Q: A phenylalanine sits on a loop at this site on the putative pre-16S rRNA nuclease from the Parcubacteria group. How does the minibinder meet it?

The target is MKYLGIDYGRARIGLAVSDEGGTFAFPLGVINNARGLVEIAKAIADEGAMSLVIGLPQAIEGMDQSLILEIRQFAEGLKDKIGLPVFFENEMLTSKIAEASSKASSDAAAAALILQSFLDRQNRVS

The starting binder is PTQFEEDMHEAGLLMEWFERNAPKIQALVDDVQRAGKATPEQRRYLERIGAMMTRLGELLARIAAQ

Co-folded model of the target and the binder:
Amino acid sequence: MKYLGIDYGRARIGLAVSDEGGTFAFPLGVINNARGLVEIAKAIADEGAMSLVIGLPQAIEGMDQSLILEIRQFAEGLKDKIGLPVFFENEMLTSKIAEASSKASSDAAAAALILQSFLDRQNRVS
Amino acid sequence: PTQFEEDMHEAGLLMEWFERNAPKIQALVDDVQRAGKATPEQRRYLERIGAMMTRLGELLARIAAQ
């Protein structure tokens, strides 16, 4: 089953896709947030993704959490419009803040690492 | 952020990706070499991994030129 990985940013969204076996997460590209829903729907159709994974920073008491709320609202919109399962992959808020200061070229690689972390956890054998 | 800083950041992310996946990449390569051929699925994986390696090489070359 294929997953689509999503690194949400206010201006840009990084995309990644898994292989069929859920082993590797590959960078796919970067899209503009303003067209985010339409472009994600297209990526899902083009890649045959069956589930979505969105990076979600862990809340830190005392820090501004507006980005976390924004990501959750975005995920609700995706779930409502697309109807595929949406999973969150936790990430440190400090890492997300550092990514927000980067240009678009790193967003797809960040999405790939988010998705790769999720796949690695799914594939662990206890 | 400068182009150099952006290239360093992306290169770092790609290097982390390769470090995390090194055992799986090696296993994939070993399987293909042992069989003497790649399945269509294995070929797709190798092509995507190769594209990431090329991108990393391009970033490192730009960084070194600065």
């Amino acid at each position: 089953m294929k997953y689509l990985g999503i690194d949400y940013g206010r201006a840009r969204i990084g995309l990644a896709v898994s292989d069929e076996g859920g082993t590797f997460a590959f960078p796919l590209g970067v899209i503009n947030n303003a067209r985010g829903l339409v472009e994600i729907a297209k990526a899902i159709a083009d890649e045959g993704a069956m589930s979505l994974v969105i990076g979600l920073p862990q809340a830190i008491e005392g820090m501004d959490q507006s980005l976390i709320l924004e990501i959750r609202q975005f995920a609700e919109g995706l779930k409502d419009k697309i109807g595929l399962p949406v999973f969150f992959e936790n990430e440190m808020l400090t890492s997300k803040i550092a990514e927000a200061s980067s240009k678009a070229s790193s967003d797809a690689a960040a999405a790939a690492l988010i998705l790769q972390s999720f796949l690695d956890r799914q594939n662990r054998v206890s | 952020p400068t182009q150099f800083e952006e290239d360093m950041h992306e290169a770092g992310l790609l290097m982390e990706w390769f470090e995390r996946n090194a055992p799986k990449i090696q296993a994939l390569v070993d399987d293909v070499q042992r069989a003497g051929k790649a399945t269509p699925e294995q070929r797709r994986y190798l092509e995507r991994i190769g594209a990431m390696m090329t991108r990393l090489g391009e970033l490192l070359a730009r960084i070194a030129a600065q």

A: That is target Phe24, surrounded by Trp17, Asn21, Lys24, Ile25 and Leu28 from the binder's first helix and Tyr45 and Ile49 from its second. The first helix also runs along target Ala109, Ala110 and Leu113. Every structure and outcome here is a model's prediction, with nothing measured in a lab. Each mutant is made from and compared with the reference, the best design so far.

Q: What does p.Leu13Ile + p.Arg20Asn do to the binder?

A: It ranks worse, so the start remains the reference. There, Leu13 rests against target Ala109, Ala110 and Leu113, and Arg20 hydrogen-bonds to target Ser117. The model cannot place the mutant reliably, and neither mutation can be blamed alone.

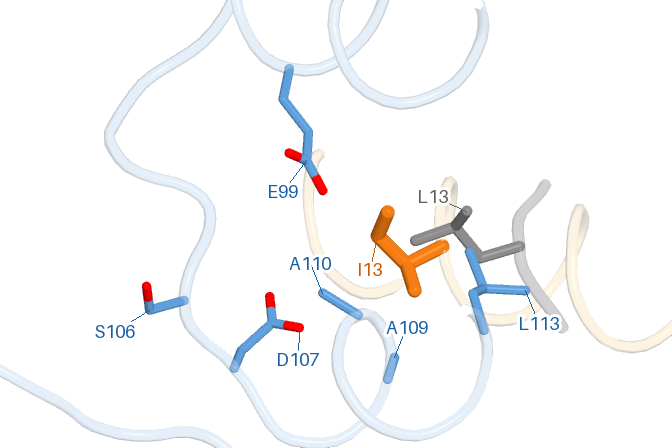
The p.Leu13Ile site, with the old side chain gray, the new one orange and target residues, including Ala109, Ala110 and Leu113, blue. Here and below, any dashes link polar atoms that lie close in one sampled model; the text counts only contacts that most of the models share.

Q: And p.Glu6Pro + p.Glu41Arg?

A: Predicted binding is about the same, and the pair is set aside. Pro6 touches target Lys103 as the glutamate does. Arg41 removes a negative charge near target Asp19 but only grazes target Glu20 and Gly21, while binder His9 loses its hydrogen bond to target Ser102.

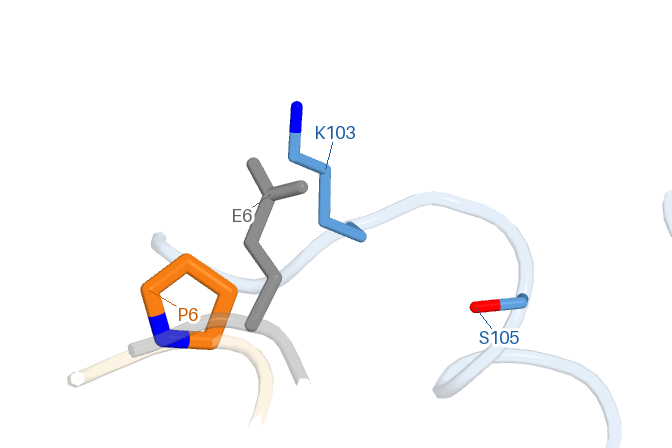
The p.Glu6Pro site beside target Lys103 and Ser105.

Q: What about p.Tyr45Gln, in the second helix?

A: It is predicted to strengthen binding greatly and becomes the reference. Glutamine keeps the tyrosine's hydrogen bond to target Asp19 and its contact with target Phe24. A slimmer, flexible polar side chain may fit this loop more easily, though the contacts alone do not explain so large a gain.

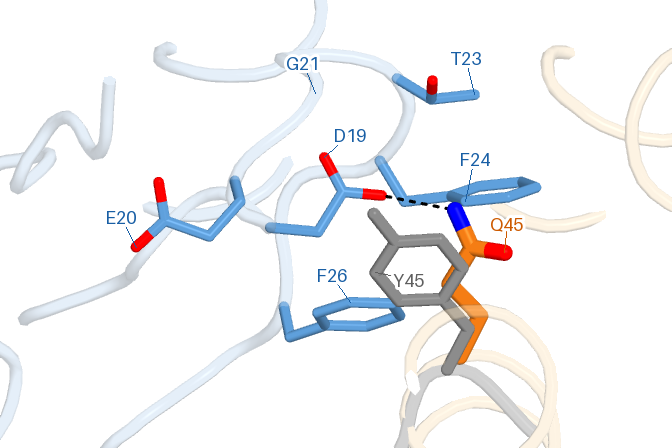
The p.Tyr45Gln site with target Asp19, Phe24 and Phe26.

Q: How does p.Ile25Asn fare?

A: It is a far poorer predicted binder and is dropped. Ile25, on the first helix, lies against target Phe24, whereas the mutant has no dependable modelled position. A polar amide is probably a poor substitute for hydrocarbon beside that ring.

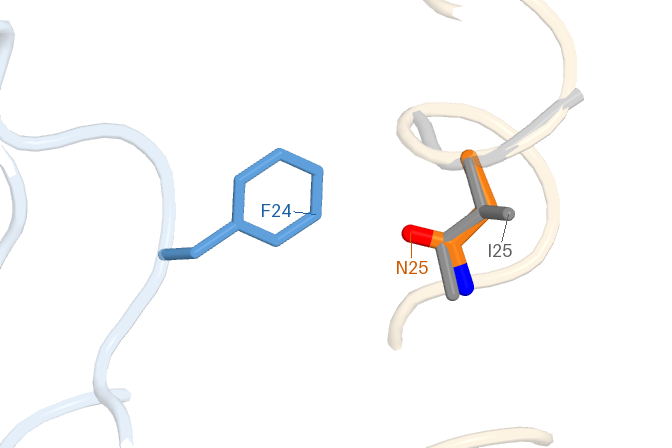
The p.Ile25Asn mutant laid onto the earlier design's pose, beside target Phe24.

Q: What happens with p.Leu13Val?

A: It ranks about level, so leucine stays. Valine still reaches target Ala109 and Leu113 but no longer Ala110, suggesting that a smaller hydrophobic group covers enough of this helix.

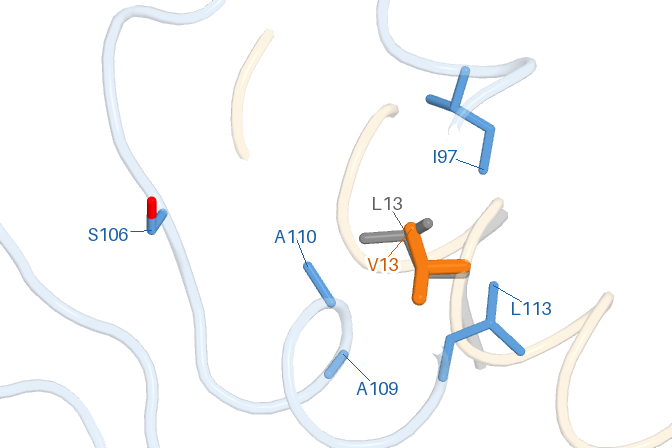
The p.Leu13Val site facing target Ala109, Ala110 and Leu113.

Q: And p.His9Thr, a turn earlier?

A: It comes out ahead in the prediction and is carried forward. In the reference His9 leans on target Glu99, whereas Thr9 hydrogen-bonds to target Lys103. Binder Leu13 and Glu16 also pick up target Lys96 and Thr94, respectively, so the small hydroxyl side chain may let the helix settle differently.

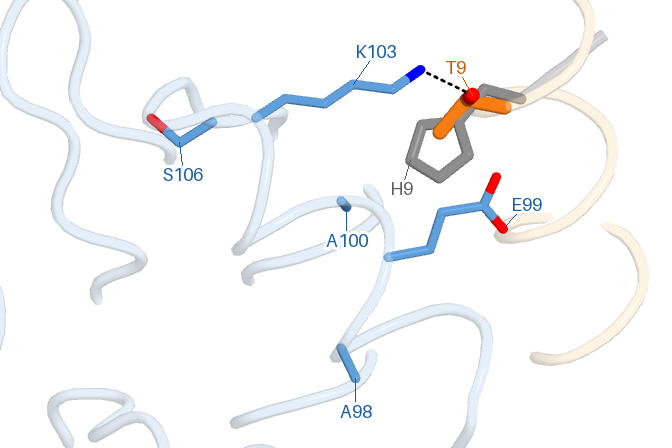
The p.His9Thr site near target Glu99, Ala100 and Lys103.

Q: What does p.Asp30Arg do?

A: The ranking hardly moves, and the reference stands. Neither side chain at this first-helix position holds a steady contact with the target, which may be why reversing the charge matters little.

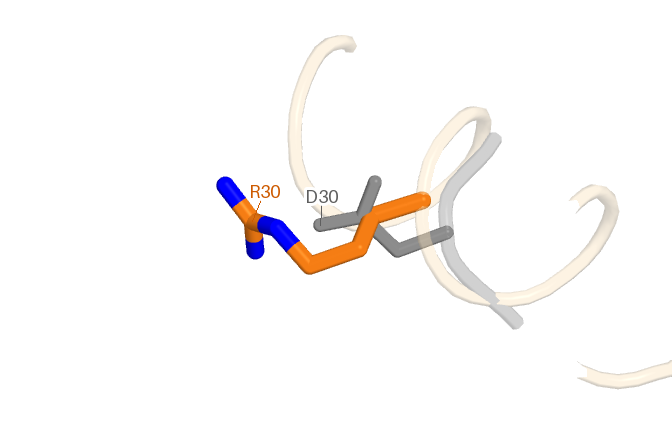
The p.Asp30Arg site, with no target residue close enough to draw.

Q: How about p.Glu41Leu + p.Arg44Glu?

A: This is a better predicted binder, and both mutations join the reference. Glu41 hydrogen-bonds to the backbone of target Glu20 but sits near the like charge of target Asp19; uncharged Leu41 nestles against both. Arg44 has no steady partner, while Glu44 forms a salt bridge with target Lys2 and touches Asp19. The second helix plausibly matches the local charges better, but the credit belongs to the pair.

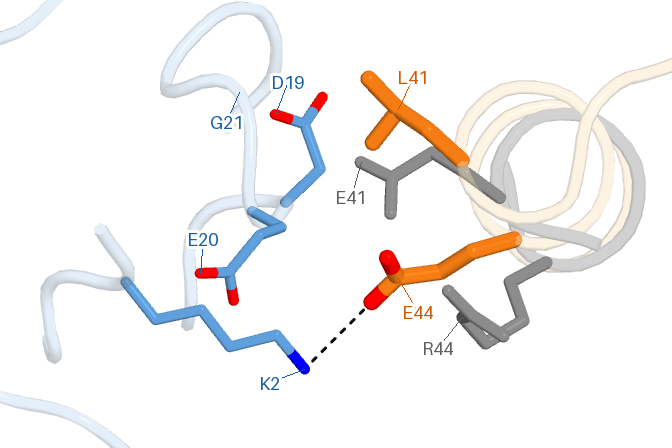
The p.Glu41Leu + p.Arg44Glu sites with target Lys2, Asp19, Glu20 and Gly21.

Q: What comes of p.Trp17Gly + p.Leu28Ile?

A: The mutant is far less likely to bind, by the model, and is discarded. Trp17 spans target Phe24, Ala25, Phe26, Ala112 and Leu113 and hydrogen-bonds to the Ala25 backbone; glycine merely brushes Leu113. Ile28 meets target Phe24 more fully than leucine does. Losing the large ring, for a residue that also loosens helices, is the likelier cause, though it is not isolated.

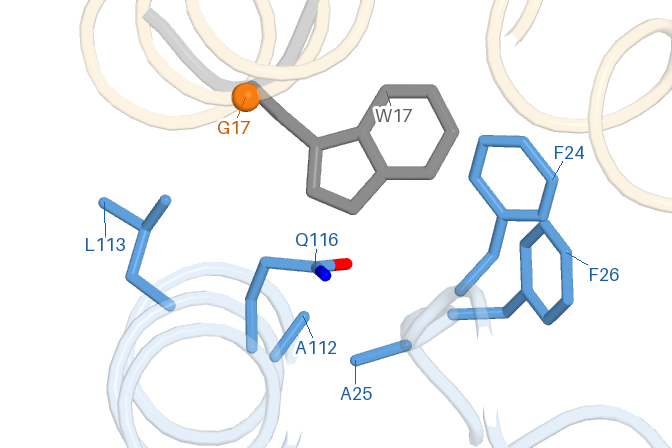
The p.Trp17Gly site among target Phe24, Ala25, Phe26, Ala112 and Leu113.

Q: And p.Glu44Gln?

A: It roughly ties, so Glu44 stays. Glutamine gives up the salt bridge to target Lys2 and the contact with target Asp19. That bridge therefore seems dispensable, and the earlier pair's gain may owe more to Leu41 or to removing Arg44.

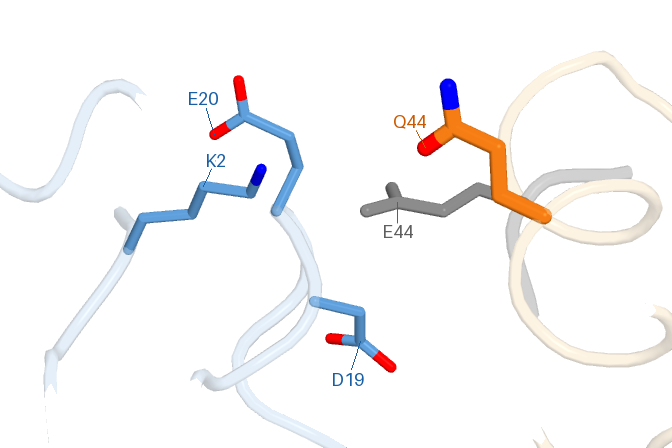
The p.Glu44Gln site near target Lys2, Asp19 and Glu20.

Q: What about p.Lys24Arg?

A: It is predicted to weaken binding sharply and is not kept. Binder Lys24 lies along target Phe24, hydrogen-bonds to the backbone of target Thr23 and pairs with target Asp120. With arginine, the binder's placement is uncertain. The charge is unchanged, so the broader tip may simply not fit.

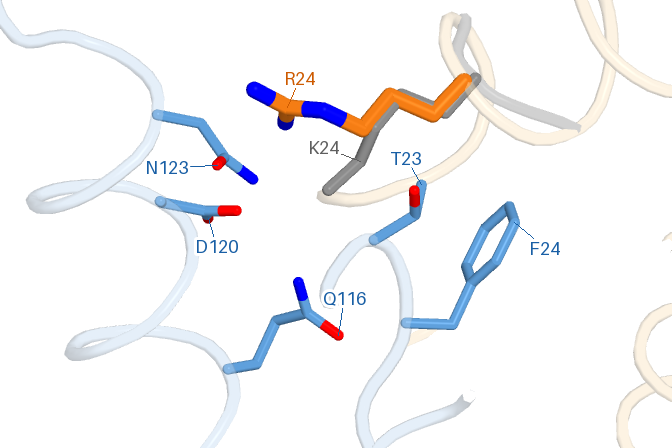
The p.Lys24Arg mutant laid onto the earlier design's pose, with target Thr23, Phe24 and Asp120.

Q: How does p.Leu13Asn compare?

A: It ranks far worse, and leucine is retained. The contacts with target Ala109, Ala110 and Leu113 vanish, asparagine finds no lasting partner, and the binder sits differently. Since valine is tolerated, this patch appears to need a nonpolar side chain.

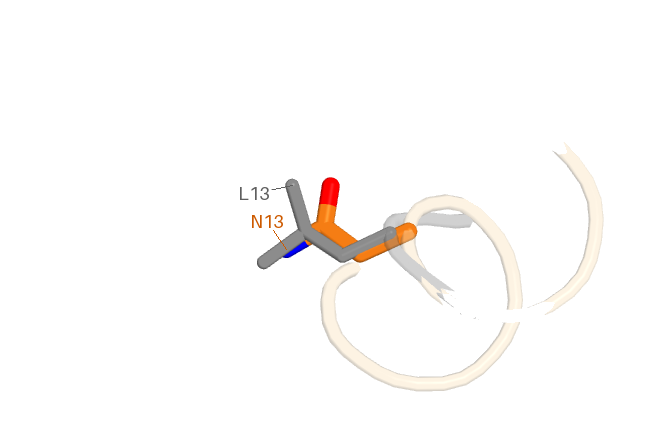
The p.Leu13Asn site, with the old binder laid onto the new pose and no target residue near enough to draw.

Q: And next door, p.Leu14Val?

A: Predicted binding is essentially unchanged, and the reference holds. Leu14 touches target Ala109 and valine does not do so consistently, which suggests that this contact is peripheral.

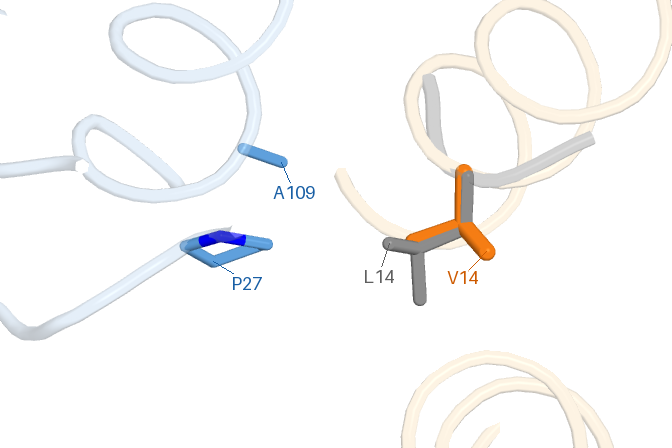
The p.Leu14Val site beside target Pro27 and Ala109.

Q: What does p.Trp17Ile + p.Lys24Gln give?

A: It comes out behind in the prediction and is left out. Ile17 touches target Ala109 and Leu113 but lacks tryptophan's reach to target Phe24, Ala25 and Phe26. Gln24 stays against target Phe24 without lysine's bonds to target Thr23 and Asp120. Either loss could account for the decline.

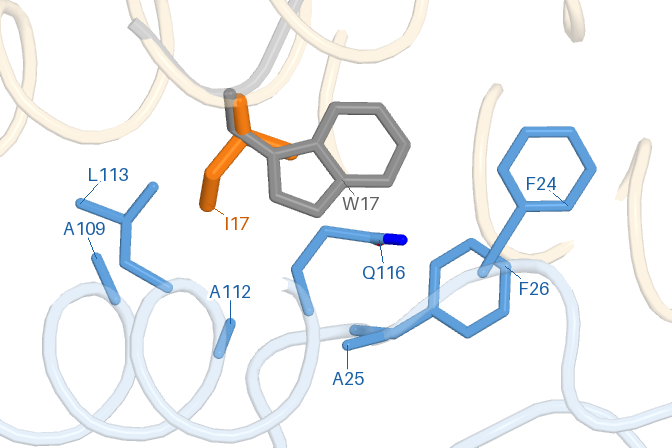
The p.Trp17Ile site with target Phe24, Phe26, Ala109 and Leu113.

Q: How about p.Glu10Trp + p.Leu28Ile?

A: It is a much poorer predicted binder, so neither is adopted. Glu10 only skims target Ala109, while Trp10 covers target Pro27, Ser106 and Ala109, and Ile28 again closes on target Phe24. However, binder Arg20 loses its salt bridge to target Asp120, and binder Lys24 its hydrogen bond to target Thr23. The added packing may shift the helix off these partners. Ile28 appears in two large declines but never alone, so its share is unknown.

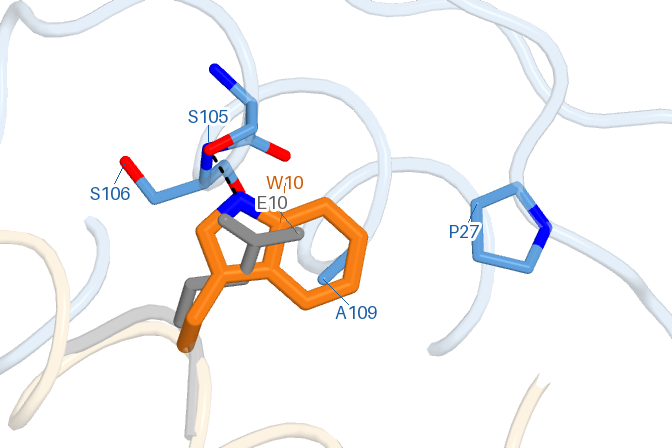
The p.Glu10Trp site near target Pro27, Ser106 and Ala109.

Q: And p.Glu6Val + p.Met52Asp?

A: The pair ranks worse and is dropped. Position 6 has no stable target contact before or after. Met52, on the second helix, covers target Phe26 and Pro27, while aspartate reaches only Pro27. A short, charged group probably suits that nonpolar strand badly, although Val6 may contribute.

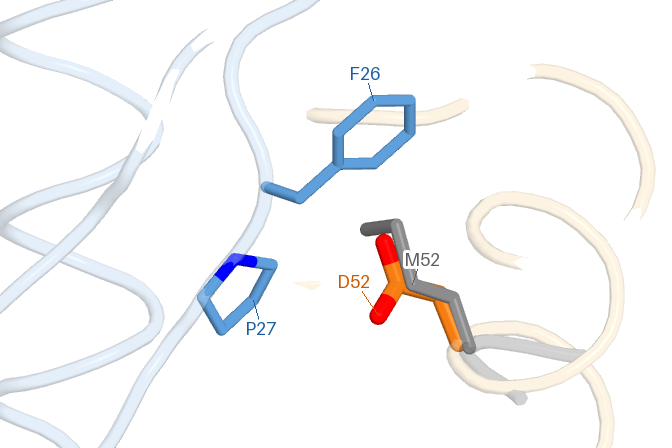
The p.Met52Asp site against target Phe26 and Pro27.

Q: What happens with p.Ile49Leu?

A: It is about as likely to bind, by the model, and Ile49 remains. Isoleucine touches target Phe24 and Phe26, leucine only Phe26. Staying hydrophobic may be enough here.

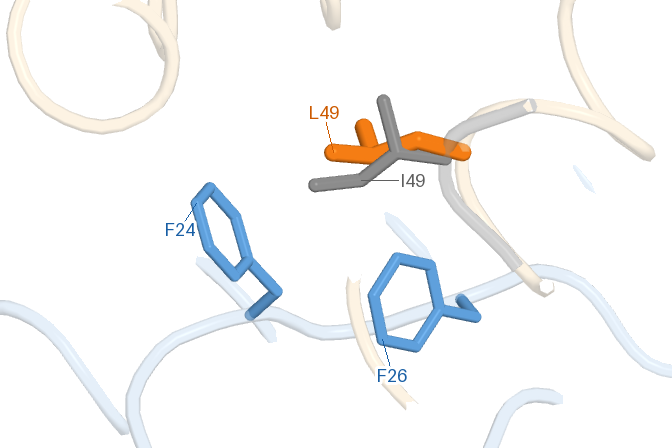
The p.Ile49Leu site with target Phe24 and Phe26.

Q: What about p.Glu16Met?

A: It comes out about even and is not carried forward. Methionine keeps glutamate's contact with target Leu113 and adds target Leu93, but the extra packing brings no evident benefit.

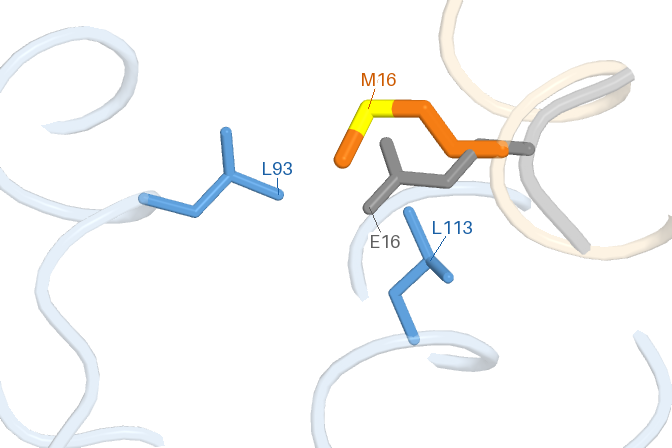
The p.Glu16Met site beside target Leu93 and Leu113.

Q: And p.Arg20Lys?

A: It ranks much the same, leaving Arg20 in place. Lysine trades contacts with target Leu113 and Ser117 for one with target Gln116, and keeps the salt bridge to target Asp120. Here either positive side chain seems to serve, unlike at binder position 24.

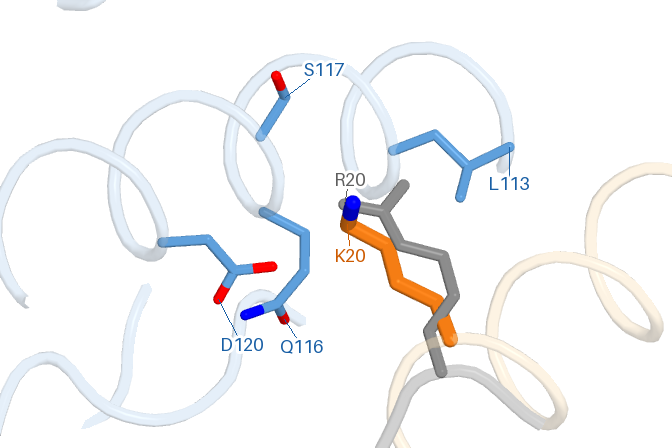
The p.Arg20Lys site with target Leu113, Gln116, Ser117 and Asp120.

Q: Which design is best overall?

A: The one carrying p.His9Thr + p.Glu41Leu + p.Arg44Glu + p.Tyr45Gln. It ranks far better than the start, and its interface is predicted with confidence.

Its sequence is PTQFEEDMTEAGLLMEWFERNAPKIQALVDDVQRAGKATPLQREQLERIGAMMTRLGELLARIAAQ

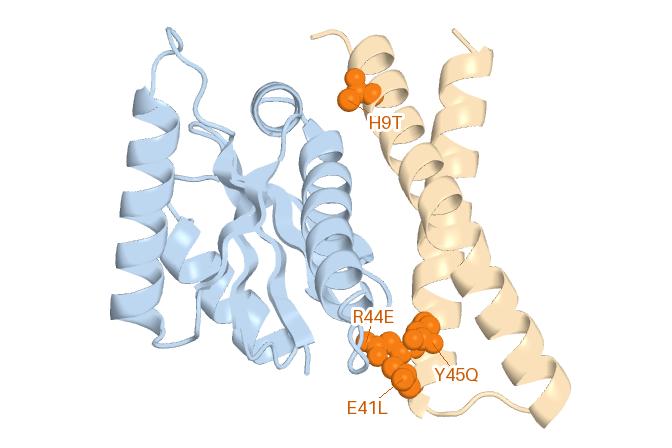
The whole final complex, with the target pale blue, the binder pale orange and side chains that differ from the start as orange spheres.

Q: So what does this target want from a binder?

A: The predictions favor nonpolar cover for target Phe24, Phe26 and the helix face around Ala109 and Leu113. On the binder, that means leucine or valine at 13, Ile25, isoleucine or leucine at 49 and, judging from paired mutations, Trp17 and Met52. Around this core they favor lysine at 24 for target Thr23 and Asp120, and accept arginine or lysine at 20. By the target's acidic loop they prefer Gln45, and Leu41 together with glutamate or glutamine at 44. Thr9 is favored too, though it has no steady contact in the final complex.

They disfavor asparagine at 13 or 25, arginine at 24 and, less certainly, a smaller residue at 17 or an acid at 52. Extra packing is no guarantee of better predicted binding, especially when the polar bonds around target Phe24 are lost along the way.